The target is a recombinase from Flavobacteriaceae, possibly a single domain of it.

Target sequence: MKLNILYTINKYKENSKGLCYITCRLTYLKKRKQFSTGIFINPLFWNSKKQQAEPLEPDVNYIKTQLSLIRQDLNQAFLFLQVKGTPFTVLDIYKKHKGEASALYLYTLYVDGKRIDTKRMIVE

Starting nanobody, numbered sequentially along the chain: QVQLVESGGGSVQPGESLRLSCQASGRTFGINILAWYRQAPGKQRELVARITIPGGTVYGDSAWGRFTISRDNTRNTVYLQMTSLNVEDTAVYYCNGLEPKSYIYGDDEEYWGRGTQVTVSS

All structures and binding effects described here are computed, and none has been measured.

The first variant, I104V+Y105P, is predicted to weaken binding greatly relative to the starting nanobody. Both positions lie in the binder's third binding loop, CDR3, where I104 has no lasting contact with the target and Y105 only grazes target Y21. The variant cannot be placed reliably on the target, and these sparse contacts do not explain why. Proline restricts the backbone, so an altered loop shape is one possibility. The starting design remains the template, the best design so far, on which each new variant is built.

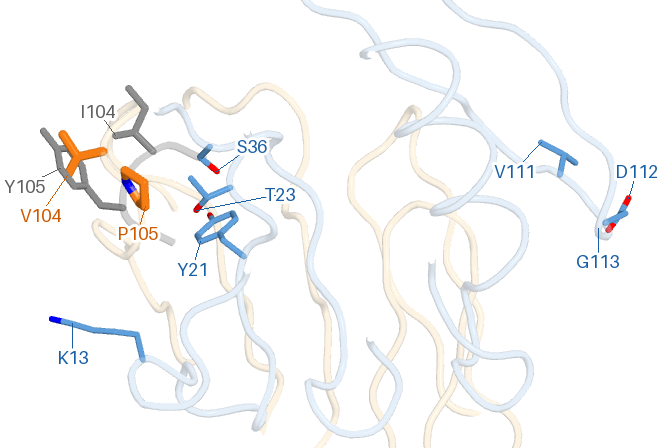
I104V+Y105P is shown near target K13, Y21 and S36, with old side chains in gray, new ones in orange and target residues in blue. Here and below, any dashes link polar atoms that lie close in one sampled model; only those that persist from model to model count as bonds in the text.

With V58T+I104L, computed binding goes down sharply. Binder V58, in CDR2, only brushes target P58, and I104 has no steady partner. Threonine adds a hydroxyl at about the same size, while leucine moves a branch point. Despite these mild changes, no dependable binding arrangement emerges. The contacts offer no explanation, and the template is kept.

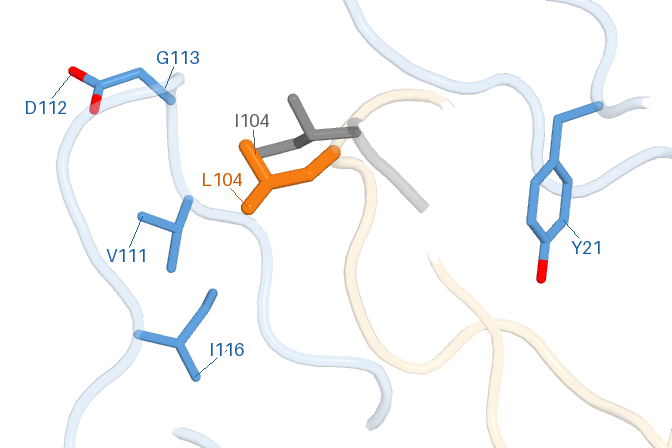
I104L is shown with target Y21, V111, D112 and I116.

P54T+L98V is predicted to destabilize the complex severely. In the template, P54 of CDR2 rests against target D59 and the helix residue Y62, while L98 of CDR3 lies against target loop residues N15 and K17. Threonine gives up proline's rigid ring, and valine has a shorter reach than leucine. Either could loosen the fit, but the variant's position is too uncertain to show its contacts. Neither change is kept.

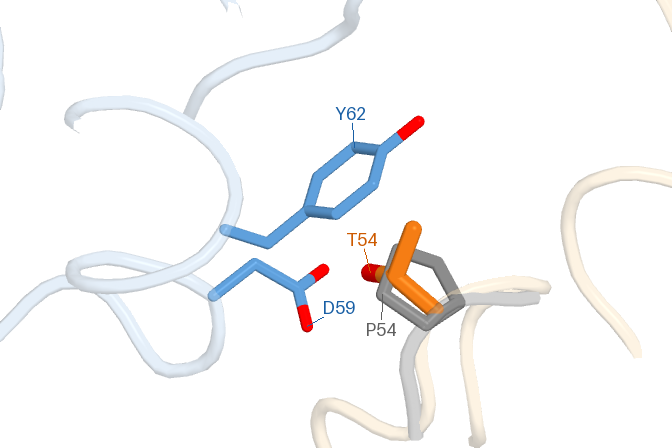
P54T is overlaid on the template's pose beside target D59 and Y62.

L98I+Y105F also lowers computed binding by a wide margin. Isoleucine has the same volume as leucine but branches nearer the backbone, which may suit the surface of target N15 and K17 less well. Phenylalanine removes the hydroxyl from binder Y105, a residue in only glancing contact with target Y21. No trustworthy model of the complex results, and the two effects cannot be separated. The template stays.

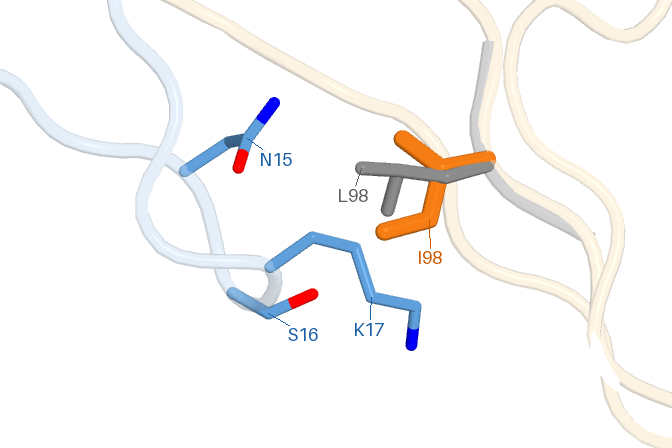
L98I is overlaid on the template's pose beside target N15, S16 and K17.

P100A+Y105P is predicted to strengthen binding. The pair removes one proline from CDR3 and introduces another further along. Before, binder P100 skims target R115 and Y105 skims target Y21. Afterward, A100 sits against target F40 and P105 against Y21, placing compact nonpolar side chains on two aromatic strand residues. The binder also shifts, bringing its CDR2 residue R50 against target L19.

Y105P is also part of the first variant, which has the opposite outcome, so the accompanying change matters. Relocating the proline may let the loop adopt a more suitable shape, though neither change can take the credit alone. Both are carried forward in the new template.

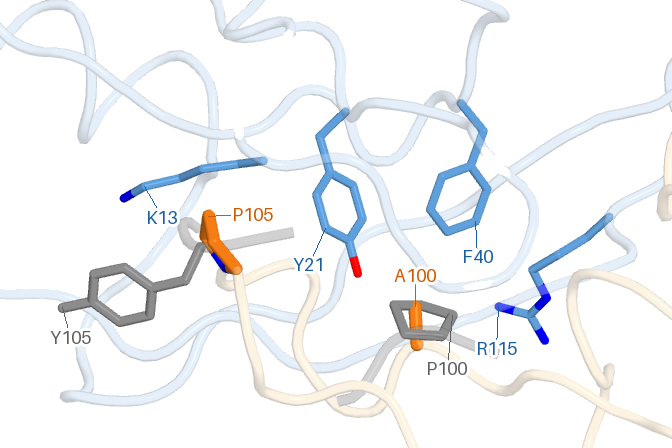
P100A+Y105P is shown with target K13, Y21, F40 and R115.

On this template, R50W+G55Y is predicted to weaken binding greatly. Within CDR2, R50 leans on target L19 and G55 lightly touches target D59. Tryptophan replaces a flexible, charged chain with a broad, rigid ring system, and tyrosine adds bulk where there was no side chain. Crowding is a plausible cause, although the variant has no reliable placement in which to check it. Both changes are dropped.

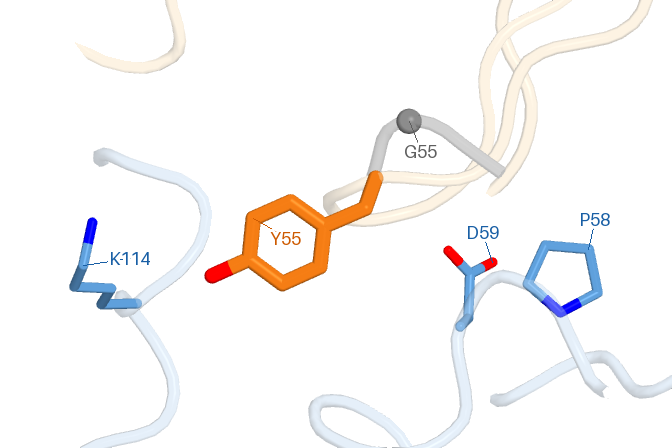
G55Y is shown with target P58, D59 and K114.

Computed binding falls steeply with F29I+P54A. Binder F29, in CDR1, meets target R115, I116 and K119 in the starting design, but has no persistent contact in the current template. Binder P54 still rests on target D59 and Y62, and alanine offers less surface and less backbone restraint. That makes position 54 the likelier cause, although F29 could support the shape of its own loop. The new contacts are uncertain, and the template is unchanged.

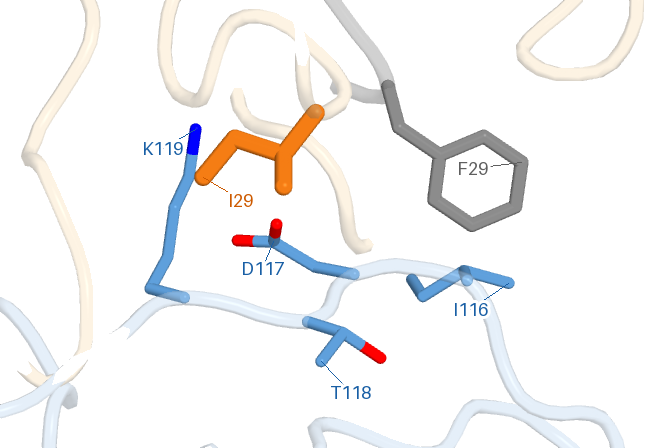
F29I is overlaid on the template's pose near target I116, D117, T118 and K119.

G106S is predicted to stabilize the complex. Neither glycine nor serine at this CDR3 position makes steady contact with the target. The binder nevertheless shifts, so that its R50 gains contact with target K17 and its P105 with target E14 and N15. Serine allows fewer backbone conformations than glycine and may steer the neighboring proline toward that target loop. Because this is a single change, it shows that a residue can influence the modelled interface without belonging to it. G106S joins the template.

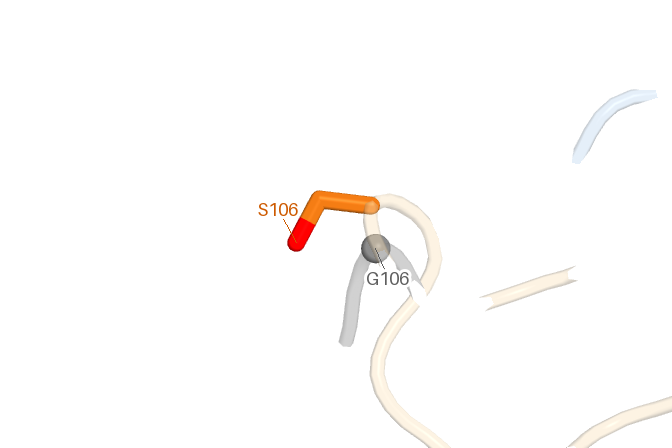
G106S is shown with no target residue close enough to be drawn.

N32L+G56L is predicted to destabilize the complex markedly. Binder N32, in CDR1, lies against target F40, and the backbone of binder G56 hydrogen-bonds to target D59. Leucine might seem a natural partner for phenylalanine, but its shape must also fit. At position 56, a side chain could disfavor the backbone geometry needed for the hydrogen bond. Both ideas remain inferences, since the variant finds no convincing position on the target, and it is set aside.

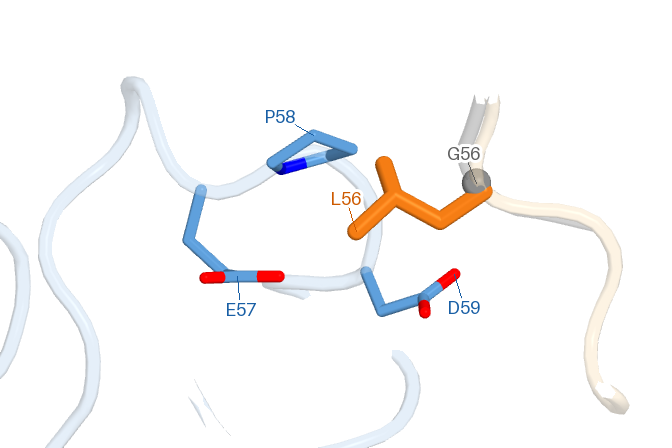
G56L is overlaid on the template's pose beside target E57, P58 and D59.

I104V leaves computed binding essentially unchanged. Isoleucine and valine both just graze target Y21, so removing one carbon appears to cost little. The template keeps I104. This change also appears in the first variant, but the surrounding loop is now different, so its neutrality here does not settle its role there.

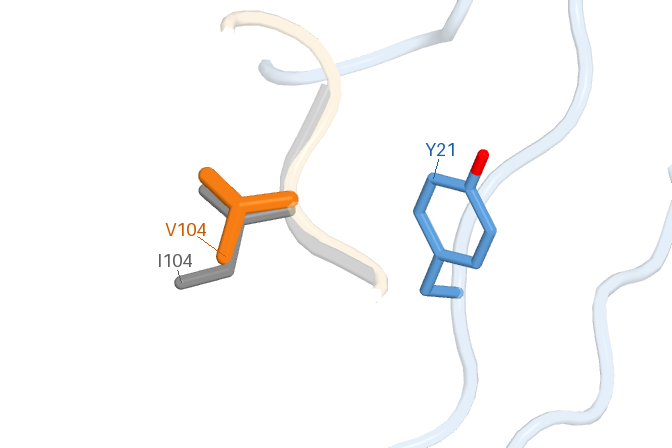
I104V is shown beside target Y21.

With I104F+D108E, computed binding goes down a long way. In the template, D108 of CDR3 both presses against target Y21 and hydrogen-bonds to it. E108 loses these interactions and only brushes target N15 and F40, while F104 has no steady contact. Elsewhere in the loop, binder Y103 parts from target G38 and P105 from target E14.

Glutamate preserves the charge but is one carbon longer, which may put its carboxylate out of position for the hydrogen bond. The larger ring at 104 could also disturb the loop. Neither change is retained.

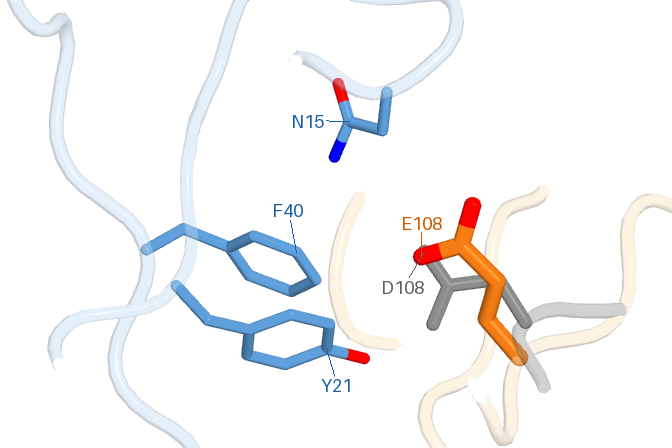
D108E is shown with target N15, Y21 and F40, with the template overlaid on the variant's pose.

I33W is predicted to weaken binding drastically. Binder I33, in CDR1, touches both target K17 and F40, where its hydrocarbon side chain suits the aliphatic stem of lysine and the ring of phenylalanine. Tryptophan is probably too large for this space. No credible bound arrangement is found, and I33 stays.

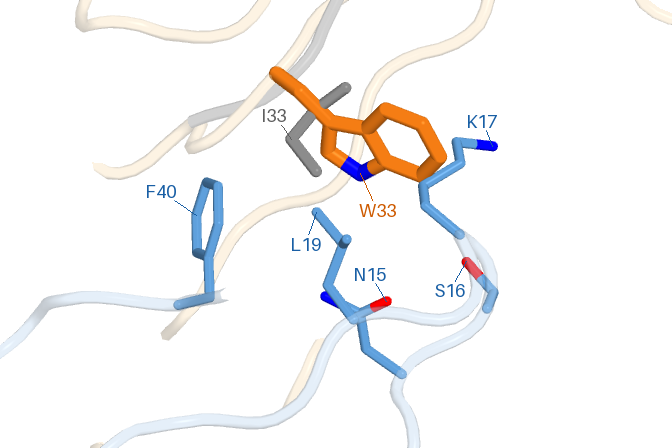
I33W is overlaid on the template's pose near target N15, K17, L19 and F40.

For R50D, the prediction is a large destabilization of the complex. Binder R50 lies against target K17 and L19. Charge alone would argue for aspartate beside a lysine, but arginine also supplies a long chain for packing, which aspartate lacks. The variant cannot be positioned with confidence and is discarded. Together with the earlier variant containing R50W, it suggests that this site prefers a long, flexible side chain.

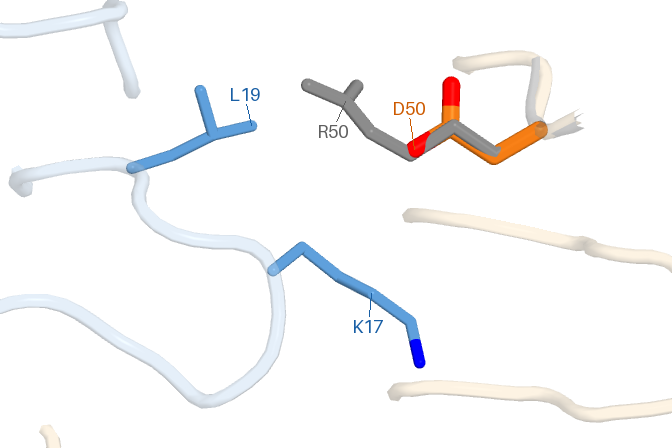
R50D is overlaid on the template's pose beside target K17 and L19.

T52D+G55A sends computed binding sharply down. Binder T52, in CDR2, contacts target F40 and hydrogen-bonds to target D59, a double role suited to its methyl and hydroxyl groups. Aspartate has neither and would bring a negative charge close to D59. Binder G55 hardly meets D59, but alanine could restrict the loop there. Either change may contribute, and the new contacts cannot be established. The template is retained.

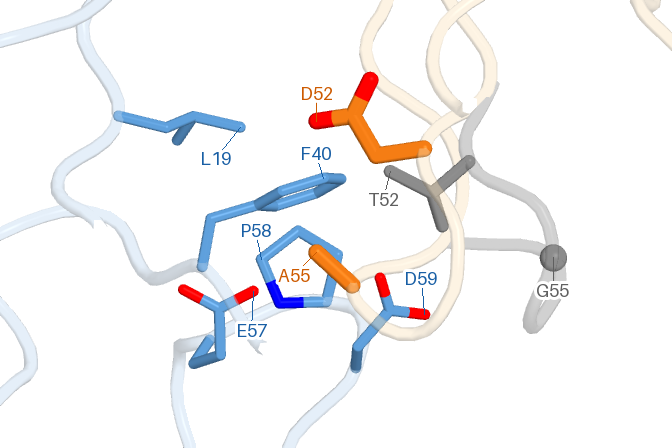
T52D+G55A is overlaid on the template's pose near target L19, F40, P58 and D59.

I33V is predicted to weaken binding greatly. Valine keeps the branching and nonpolar character of isoleucine, but may be too short to span target K17 and F40. The variant has no well-defined placement and is not kept. The same substitution is neutral at binder position 104, so the cost of a conservative change depends on where it is made.

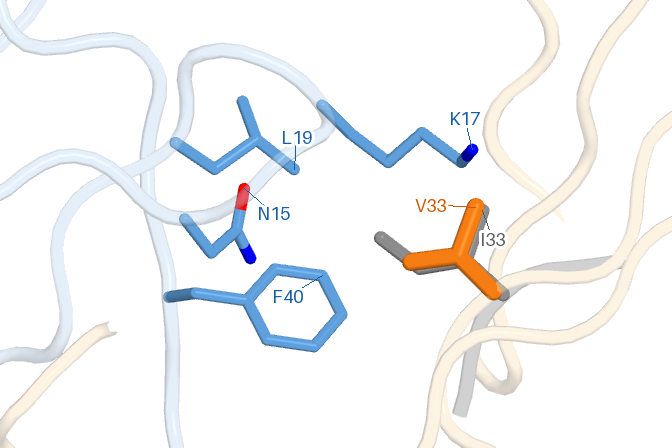
I33V is overlaid on the template's pose near target N15, K17, L19 and F40.

P54I+S102I is predicted to destabilize the complex severely. Binder S102, in CDR3, has no regular target partner, whereas P54 sits against target D59 and Y62. Isoleucine offers nonpolar surface but cannot reproduce proline's ring, and the variant's binding geometry is unresolved. Replacing P54 with threonine, alanine or isoleucine accompanies a large predicted loss each time, which points to the proline, though always with a second change present. The template stands.

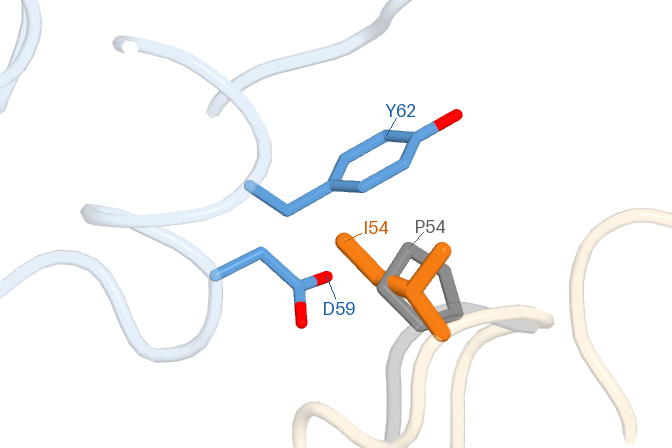
P54I is overlaid on the template's pose beside target D59 and Y62.

The best design overall is P100A+Y105P+G106S. It is predicted to bind far more strongly than the starting nanobody, and its interface is modelled with moderate confidence.

Final sequence: QVQLVESGGGSVQPGESLRLSCQASGRTFGINILAWYRQAPGKQRELVARITIPGGTVYGDSAWGRFTISRDNTRNTVYLQMTSLNVEDTAVYYCNGLEAKSYIPSDDEEYWGRGTQVTVSS

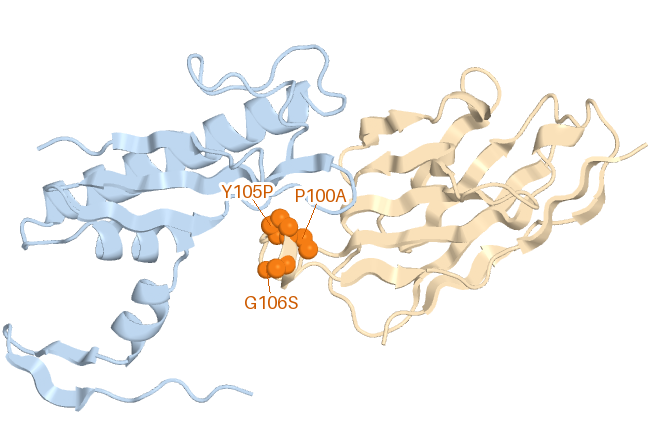
The whole final complex is shown with the target in pale blue, the binder in pale orange and the side chains of P100A+Y105P+G106S as orange spheres.

The predictions favor a binder that surrounds target K17 with both polar and packing partners. Framework Y37 and CDR3 N96 hydrogen-bond to it, while binder E110 forms a salt bridge with it and a hydrogen bond with target S16. These three are never varied, so their value is inferred from contacts alone. Binder I33, R50 and L98 supply the packing. The clearest preference is for isoleucine at 33, where both a larger and a smaller side chain lower computed binding. A long, flexible arginine is favored at 50 and, less certainly, leucine at 98.

Around target F40, D59 and Y62, the predictions favor keeping binder N32, a small hydrogen-bond donor at T52, proline at 54 and glycines at 55 and 56, although this evidence comes from paired changes. Around target Y21, they favor compact A100, which has moved there from F40, aromatic Y103 and the short carboxylate of D108. Binder P105 links this patch to target K13, E14 and N15, with S106 apparently helping indirectly. The changes to avoid are added bulk in CDR2, acidic residues at 50 or 52, and seemingly conservative replacements that alter the length or branching of a side chain already fitted against the target.